Antibody edits at the surface of a bacterial YjdM protein

The antibody Fv in this series covers a largely polar surface of a bacterial YjdM C-terminal domain-containing protein. The patch joins a loop near the target's N terminus, a short helical turn and its flanking strands near the C terminus, and parts of neighboring loops.

Target sequence: MAVVDVNGVELQSGDNIVVIKDLKLKGSKNSVKQGTKAKIRLTKNENEVECKLDKLGTVVLKTEFIRKA

Starting Fv: VH: EVQLLESGGGLVQPGGSLRLSCAASGFTFSRYPMSWVRQAPGKGLEWVSSIFPGAGSIYYADSVKGRFTISRDNSKNTLYLQMNSLRAEDTAVYYCARLLGISRSGKTTQVVWGQGTTVTVSS VL: QAVLTQPASLSASPGASASLTCTLRSGINVGDYWIYWYQQKPGSPPQYLLRYDSESLKQQGSGVPSRFSGSKDASANAGILLISGLQSEDEADYYCMIILDLAQVFGGGTKLTVL

A model of the two together, with the target as the first chain:
């Protein structure tokens, strides 16, 4: 099933994205700032992607919070 | 074939409430983000609220936060806007809009607007 | 200060071109946003025209003639809707929009008159 960013642009594993909103991570005091760039991996959930972020490890982001770079 | 049909508009006094509905057909409703956009008489377009698929990320314009509630019922292919504590400045035509997504055939879709329903808030 | 600024009105002759601008507020870089364009005729709901991020990332709305196109002017910090070969039916209000912090932000609209 296709996975899309906030603008409906199709995403693939290995794509670069930009976080479009400051986000608080679930179960953590850490946050992800707007403008953060990351390389993604697709999951089985079409509404989410995984990415590895410096100092935060692997995080899951809702696709509405990202745009393809 | 994609159709969005709003209903529930009417005349209401300040402080009153209305619930708008948007019946959707011709697409897989549950997969698409949906929004409400309004237009006051003689004015431009103003975004009101959006609801995203899945676990229900929901966003509101500052002008309506705390007074309006967007919701969806995927089993009825229907989007709702509960409007409470209505004010004169809420007078507008309210449009339902389907935001971008990917069709069952895998093609990127386009934004689709409904015909609108009129809300008038007046003493 | 408004996030998106559009001129209130613009006039152009049939057969000519109109260039409709959508200027982003200082501090919001046009290069970072898809620019969405909508047309609205009197008494009708808005209609989606197109969206533009770059020449490789753009979408024409279904049934929208190719004489409608999008671009960006980085030096002016603006999105551009170009309408070439103007026809009388192009007389309408035109709105730009960006998604900013998950909110949809509309410009004030431009009334295009074809004379």
């Amino acid at each position: 099933m296709a996975v899309v960013d906030v603008n409906g642009v199709e995403l693939q594993s290995g794509d670069n994205i930009v976080v479009i909103k400051d986000l608080k991570l679930k179960g953590s005091k850490n946050s992800v700032k707007q403008g953060t760039k990351a390389k993604i991996r697709l999951t089985k959930n079409e509404n989410e992607v995984e990415c590895k972020l410096d100092k935060l490890g692997t995080v899951v982001l809702k696709t509405e919070f990202i745009r393809k770079a | 074939e994609v159709q969005l049909l709003e209903s529930g508009g009417g005349l209401v006094q300040p402080g009153g409430s209305l619930r708008l509905s948007c019946a959707a057909s011709g697409f897989t409703f549950s997969r698409y983000p949906m929004s409400w956009v309004r237009q006051a008489p003689g004015k431009g377009l103003e975004w009101v609220s959006s609801i995203f698929p899945g676990a229900g990320s929901i966003y509101y314009a500052d002008s309506v936060k705390g007074r309006f509630t967007i919701s969806r019922d995927n089993s009825k292919n229907t989007l709702y806007l509960q409007m409470n504590s209505l004010r004169a400045e809420d007078t507008a035509v309210y449009y339902c809009a389907r935001l971008l997504g990917i069709s069952r055939s895998g093609k990127t879709t386009q934004v689709v607007w409904g015909q609108g329903t009129t809300v008038t808030v007046s003493s | 200060q408004a996030v998106l600024t559009q001129p209130a009105s613009l006039s152009a002759s049939p057969g000519a071109s109109a260039s409709l601008t959508c200027t982003l507020r200082s501090g919001i870089n046009v290069g970072d946003y898809w620019i969405y364009w909508y047309q609205q005729k009197p008494g009708s709901p808005p209609q989606y025209l197109l969206r533009y991020d770059s020449e490789s990332l753009k979408q024409q709305g279904s049934g929208v003639p190719s004489r409608f196109s999008g671009s960006k002017d980085a030096s002016a910090n603006a999105g551009i809707l170009l309408i070439s070969g103007l026809q009388s039916e192009d007389e309408a209000d035109y709105y730009c929009m960006i998604i900013l912090d998950l909110a949809q932000v509309f410009g004030g609209g431009t009334k295009l008159t074809v004379l």

Every structure and binding outcome here is computed rather than measured. Numbering is sequential along each chain. Binder residues carry VH or VL, and residues with no chain label belong to the target. Each design is made from the baseline, the best design so far, beginning with the starting Fv.

For the binder carrying VH G54→N + VH S57→Y + VH I102→K + VL D101→E, predicted association is disfavored relative to the baseline. Before the edits, VH S57 hydrogen-bonds to target K62 and E64, VH I102 rests against A2 and V4, and VL D101 forms a salt bridge with K21. Tyrosine may crowd the first site and lysine may suit the nonpolar second poorly, but the variant cannot be placed reliably.

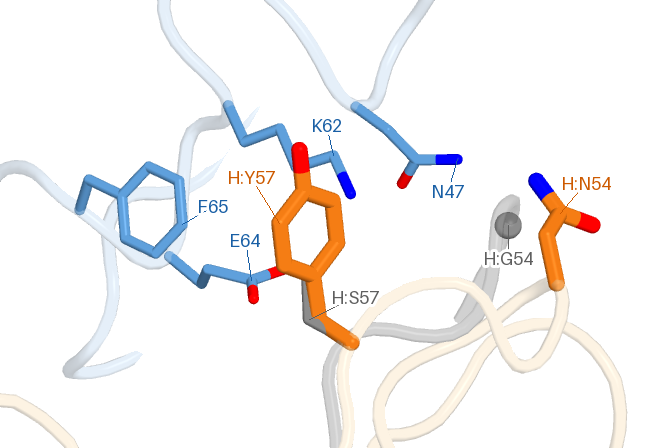
VH S57→Y and VH G54→N are overlaid on the baseline pose near target N47, K62 and E64, with old side chains gray, new ones orange and target residues blue. Each close-up shows one of several predicted models, with close polar atoms joined by dashes; the text counts only contacts that most of the models share.

Consider VH F52→P + VH P53→E + VH Y59→D, which is predicted to worsen binding. VH F52 ordinarily lies against target V6 and E64, and VH Y59 hydrogen-bonds to E64. No dependable complex emerges, plausibly because two aromatic contacts go while two acids arrive near a target glutamate.

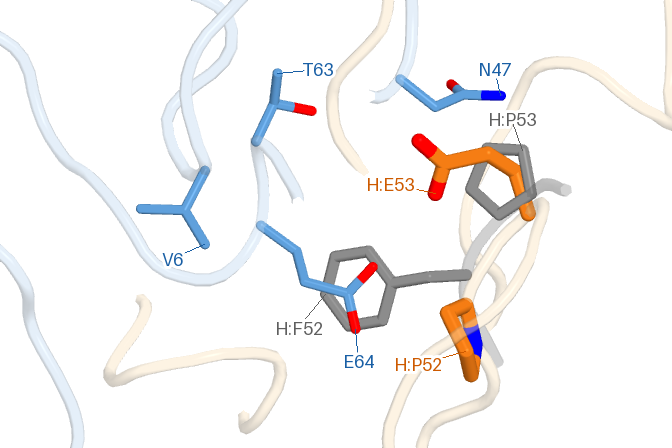
VH F52→P and VH P53→E are overlaid on the baseline pose near target V6, N47 and E64.

According to the prediction, the VH L99→Q + VH L100→G + VL D101→E variant binds far better than the baseline. VH L99 has no lasting contact, whereas glutamine hydrogen-bonds to the target V6 backbone and lies against N7. VH I102 leaves A2 and V4 for V9 and pairs its backbone with those of G8 and E10, a shift the flexible glycine may permit. VL E101 still touches K21, without the salt bridge. All three edits enter the baseline.

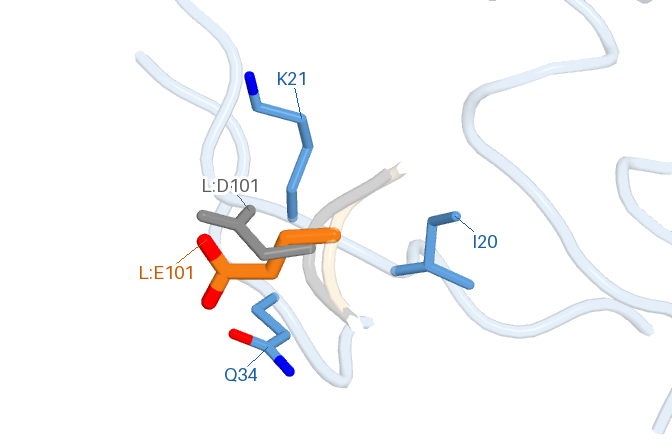
VL D101→E is shown with target I20, K21 and Q34.

If this binder is edited by VH S57→G + VH R104→K + VL Y36→R + VL I99→V, it is expected to bind far less strongly. The edits remove the hydroxyls that bond VH S57 to target K62 and E64, and VL Y36 to N7. They also replace VH R104, which lies along E10 and Q12 and forms a salt bridge with D15. With four edits and no trustworthy pose, the cause stays open.

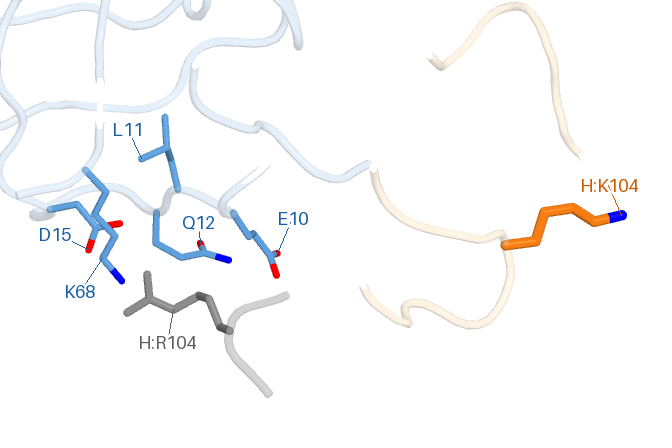
VH R104→K is overlaid on the baseline pose near target E10, Q12, D15 and K68.

For VH G54→A + VH G100→L + VH R104→L, computed binding is lower. VH A54 gains packing against target N47, but VH L104 loses the arginine's contacts, and the hydrogen bonds from VH Q99 to V6 and VH I102 to G8 disappear. VH I102 returns to A2 and V4, suggesting that VH L100 favors the earlier loop arrangement.

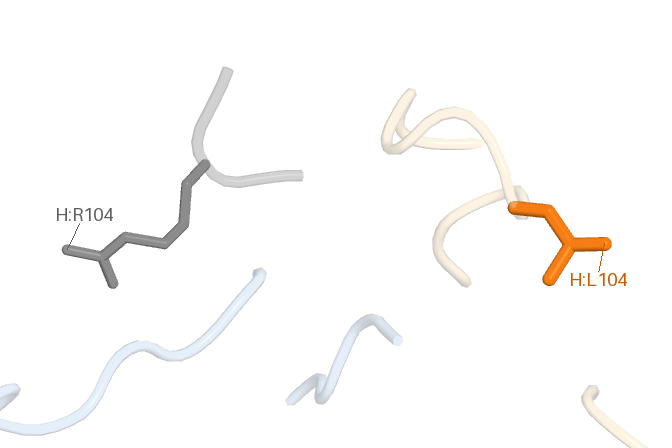
VH R104→L is shown with the old binder overlaid on the new pose and no target residue near enough to draw.

With VH R104→W alone, predicted affinity is greatly decreased relative to the baseline. The variant finds no convincing pose. A bulky, neutral indole cannot reproduce the salt bridge to target D15 and may fit poorly beside E10 and Q12.

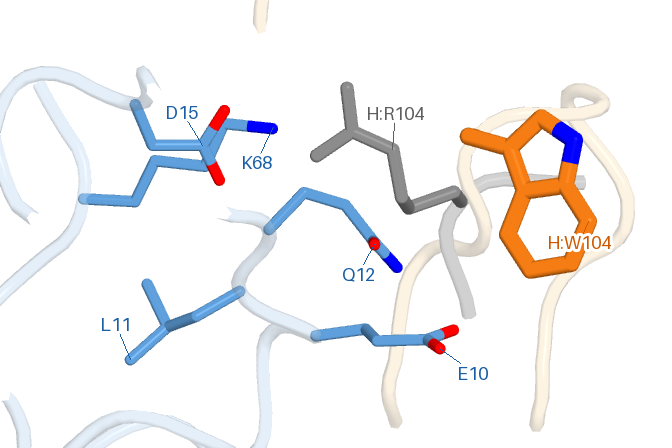
VH R104→W is shown with target E10, Q12, D15 and K68.

For the binder carrying VL E101→D, modelled association is about on par with the baseline, which keeps its glutamate. The shorter acid only grazes target K21, and the salt bridge to R67 passes from VL D32 to VL D53. Since this reversal matters so little, the earlier large gain probably comes from the VH Q99 and VH G100 pair.

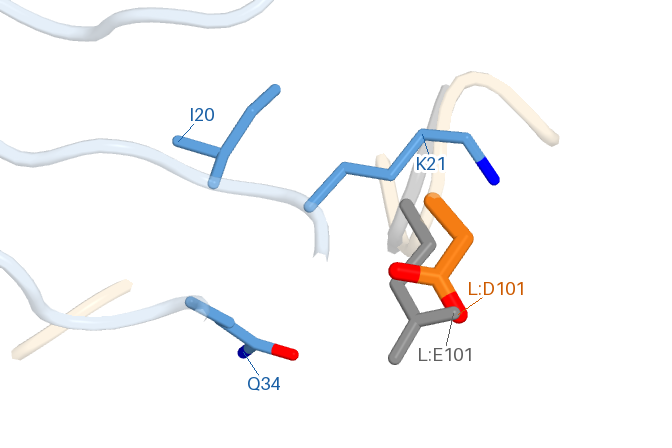
VL E101→D is shown with target I20, K21 and Q34.

Consider VH S57→T + VH S103→T + VL Y33→P, which worsens predicted binding. VH T57 keeps the hydrogen bond to target E64 but loses the one to K62. VH T103 brushes E10 as serine does, and VL P33 gives up a faint contact with Q34. The lost bond or proline's backbone constraint could account for the decline.

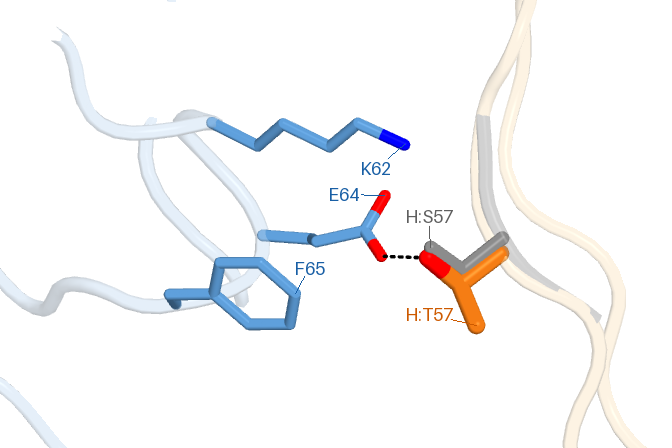
VH S57→T is shown with target K62, E64 and F65.

According to the prediction, the VH G54→V + VH I102→L + VL G31→R + VL W34→M variant binds far better than the baseline. Where glycine scarcely reaches target N47, VH V54 packs against both N47 and K62, perhaps filling a gap. VH L102 preserves the backbone pairing and V9 contact, and VH S103 settles against E10. VL M34 keeps N7 but loses V9, while VL R31 makes no steady contact. All four edits are carried forward, their separate contributions unknown.

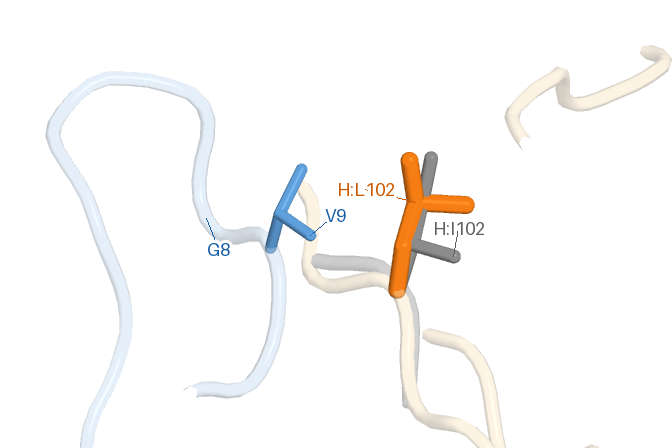
VH I102→L is shown with target G8 and V9.

If this binder is edited by VH S57→R + VL L57→Y + VL I99→Y, it is expected to bind far less strongly. In the baseline, VH S57 bonds to target K62 and E64, VL L57 rests on V9, and VL I99 skims V6 and N7. The variant has no reliable placement. Three larger side chains may crowd the interface, and arginine may repel K62.

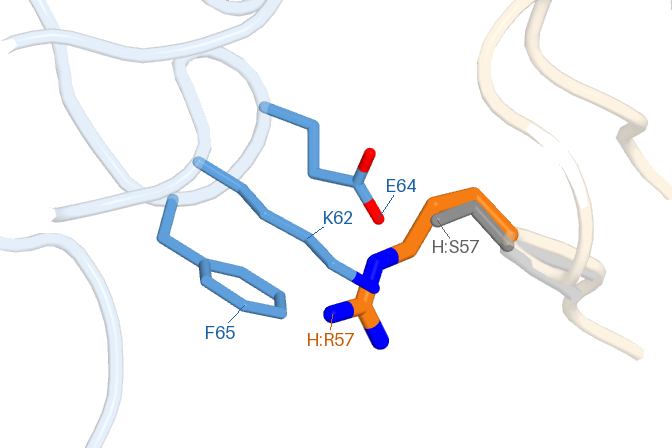
VH S57→R is overlaid on the baseline pose near target K62, E64 and F65.

For VH G101→V, computed binding is higher, and the edit joins the baseline. Valine adds only a glancing contact with target V4 to the one with G8. Elsewhere, VH S103 gains a hydrogen bond to E10 as VH R104 loses one, and VL Y36 packs against N7. The benefit may be indirect, with valine restricting the loop's shape.

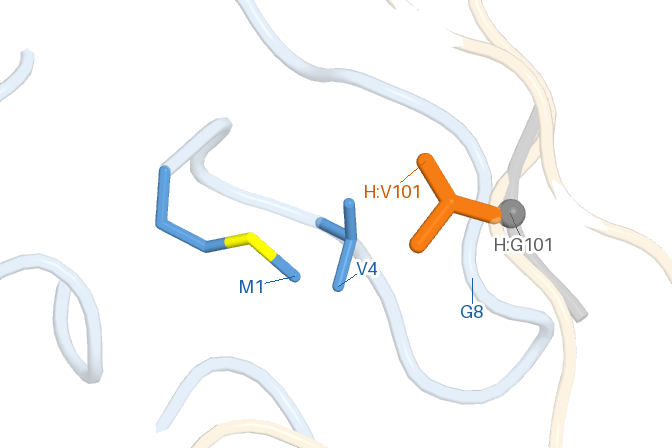
VH G101→V is shown with target M1, V4 and G8.

With VH R31→S + VH R104→Y + VL M34→H, predicted affinity is sharply decreased relative to the baseline. VH S31 still meets target M1, VL H34 still meets N7, and VH Y104 engages E10 and Q12 more than the arginine now does. VL Y36 loses its packing against N7, but the contacts do not explain so large a drop.

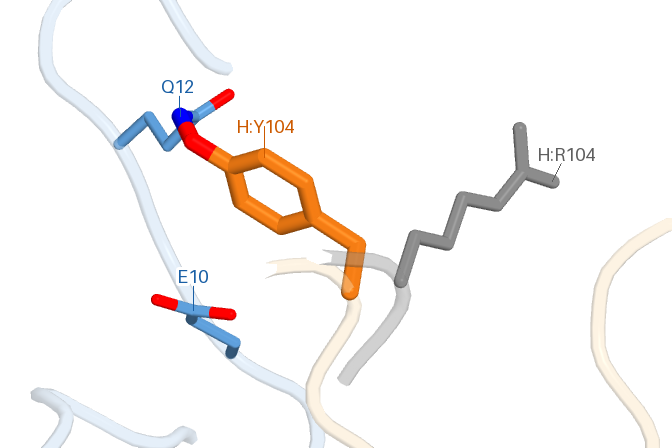
VH R104→Y is shown with target E10 and Q12.

For the binder carrying VH L102→E, modelled association is disfavored relative to the baseline. The backbone bonds to target G8 and E10 and the V9 contact survive, though VH S103 no longer packs against E10. A carboxylate probably suits nonpolar V9 and acidic E10 less well than leucine or isoleucine does.

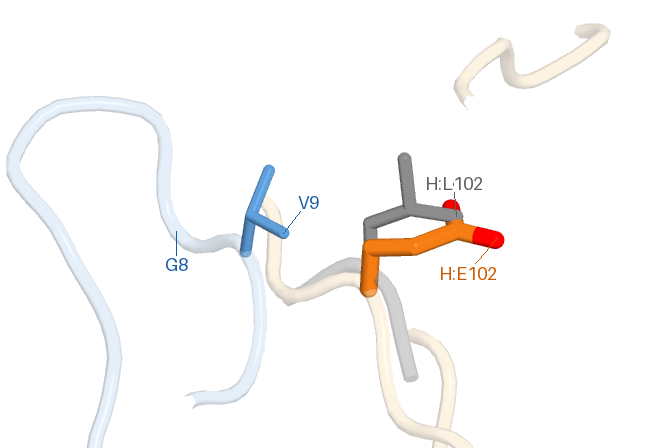
VH L102→E is shown with target G8 and V9.

Consider VH V54→R + VH G100→A + VL E101→D + VL A103→G, which is predicted to worsen binding. VH R54 still lies against target N47 and K62 but brings positive charge close to that lysine, a plausible penalty. VL D101 loses K21, although the same edit alone is about neutral earlier. The other two positions show no change in contacts.

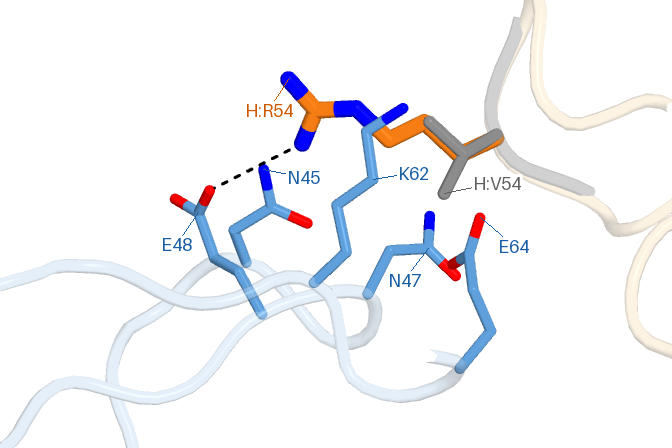
VH V54→R is shown with target N47, K62 and E64.

According to the prediction, the VH Q99→N + VH G100→A + VL M34→Y + VL I99→L variant binds far worse than the baseline. The shorter VH N99 loses target N7 and only brushes V6. VL Y34 reaches V9 while VL L57 loses it, and VL L99 retains V6. Reduced reach or a less flexible VH loop may be responsible, but no edit is isolated.

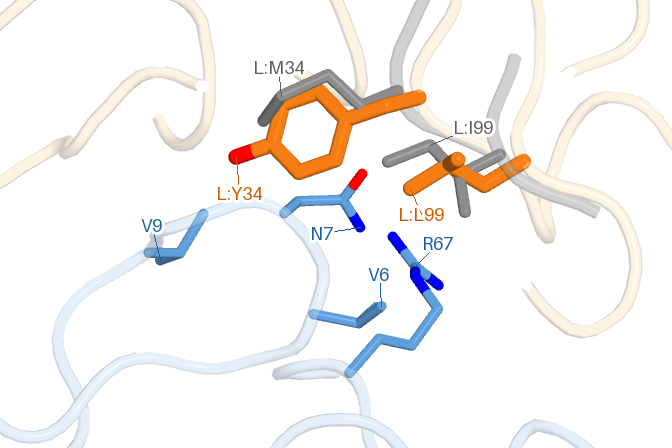
VL M34→Y and VL I99→L are shown with target V6, N7, V9 and R67.

The best design overall is the baseline completed by VH G101→V, predicted to bind far better than the start, with a confidently modelled interface. It carries VH G54→V + VH L99→Q + VH L100→G + VH G101→V + VH I102→L + VL G31→R + VL W34→M + VL D101→E.

Final Fv: VH: EVQLLESGGGLVQPGGSLRLSCAASGFTFSRYPMSWVRQAPGKGLEWVSSIFPVAGSIYYADSVKGRFTISRDNSKNTLYLQMNSLRAEDTAVYYCARQGVLSRSGKTTQVVWGQGTTVTVSS VL: QAVLTQPASLSASPGASASLTCTLRSGINVRDYMIYWYQQKPGSPPQYLLRYDSESLKQQGSGVPSRFSGSKDASANAGILLISGLQSEDEADYYCMIILELAQVFGGGTKLTVL

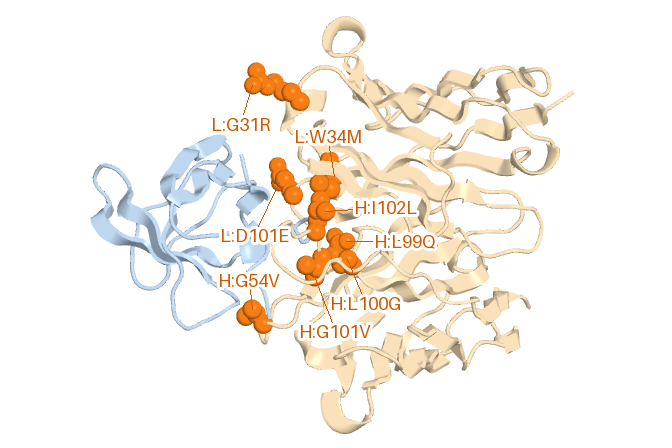
The final complex shows the target in pale blue, the binder in pale orange and side chains that differ from the start as orange spheres.

The predictions favor a binder whose third VH loop pairs backbone to backbone with target G8 and E10. That loop does best with glutamine at VH 99 reaching N7, glycine at VH 100, valine at VH 101, an aliphatic side chain at VH 102 against V9, and arginine kept at VH 104. Serines at VH 103 and VH 105 bond to E10, while VL M34, VL Y36 and VL R51 surround N7.

Around target N47, K62 and E64, they favor a compact nonpolar residue at VH 54, serine at VH 57, and aromatics at VH 52 and VH 59. VL D32 pairs with R67, VL L102 covers I20, E64 and F65, and either acid serves at VL 101. Single edits argue against glutamate at VH 102 and tryptophan at VH 104. Combined edits argue, less directly, against bulk at VH 57, positive charge beside K62, and anything larger than glycine at VH 100.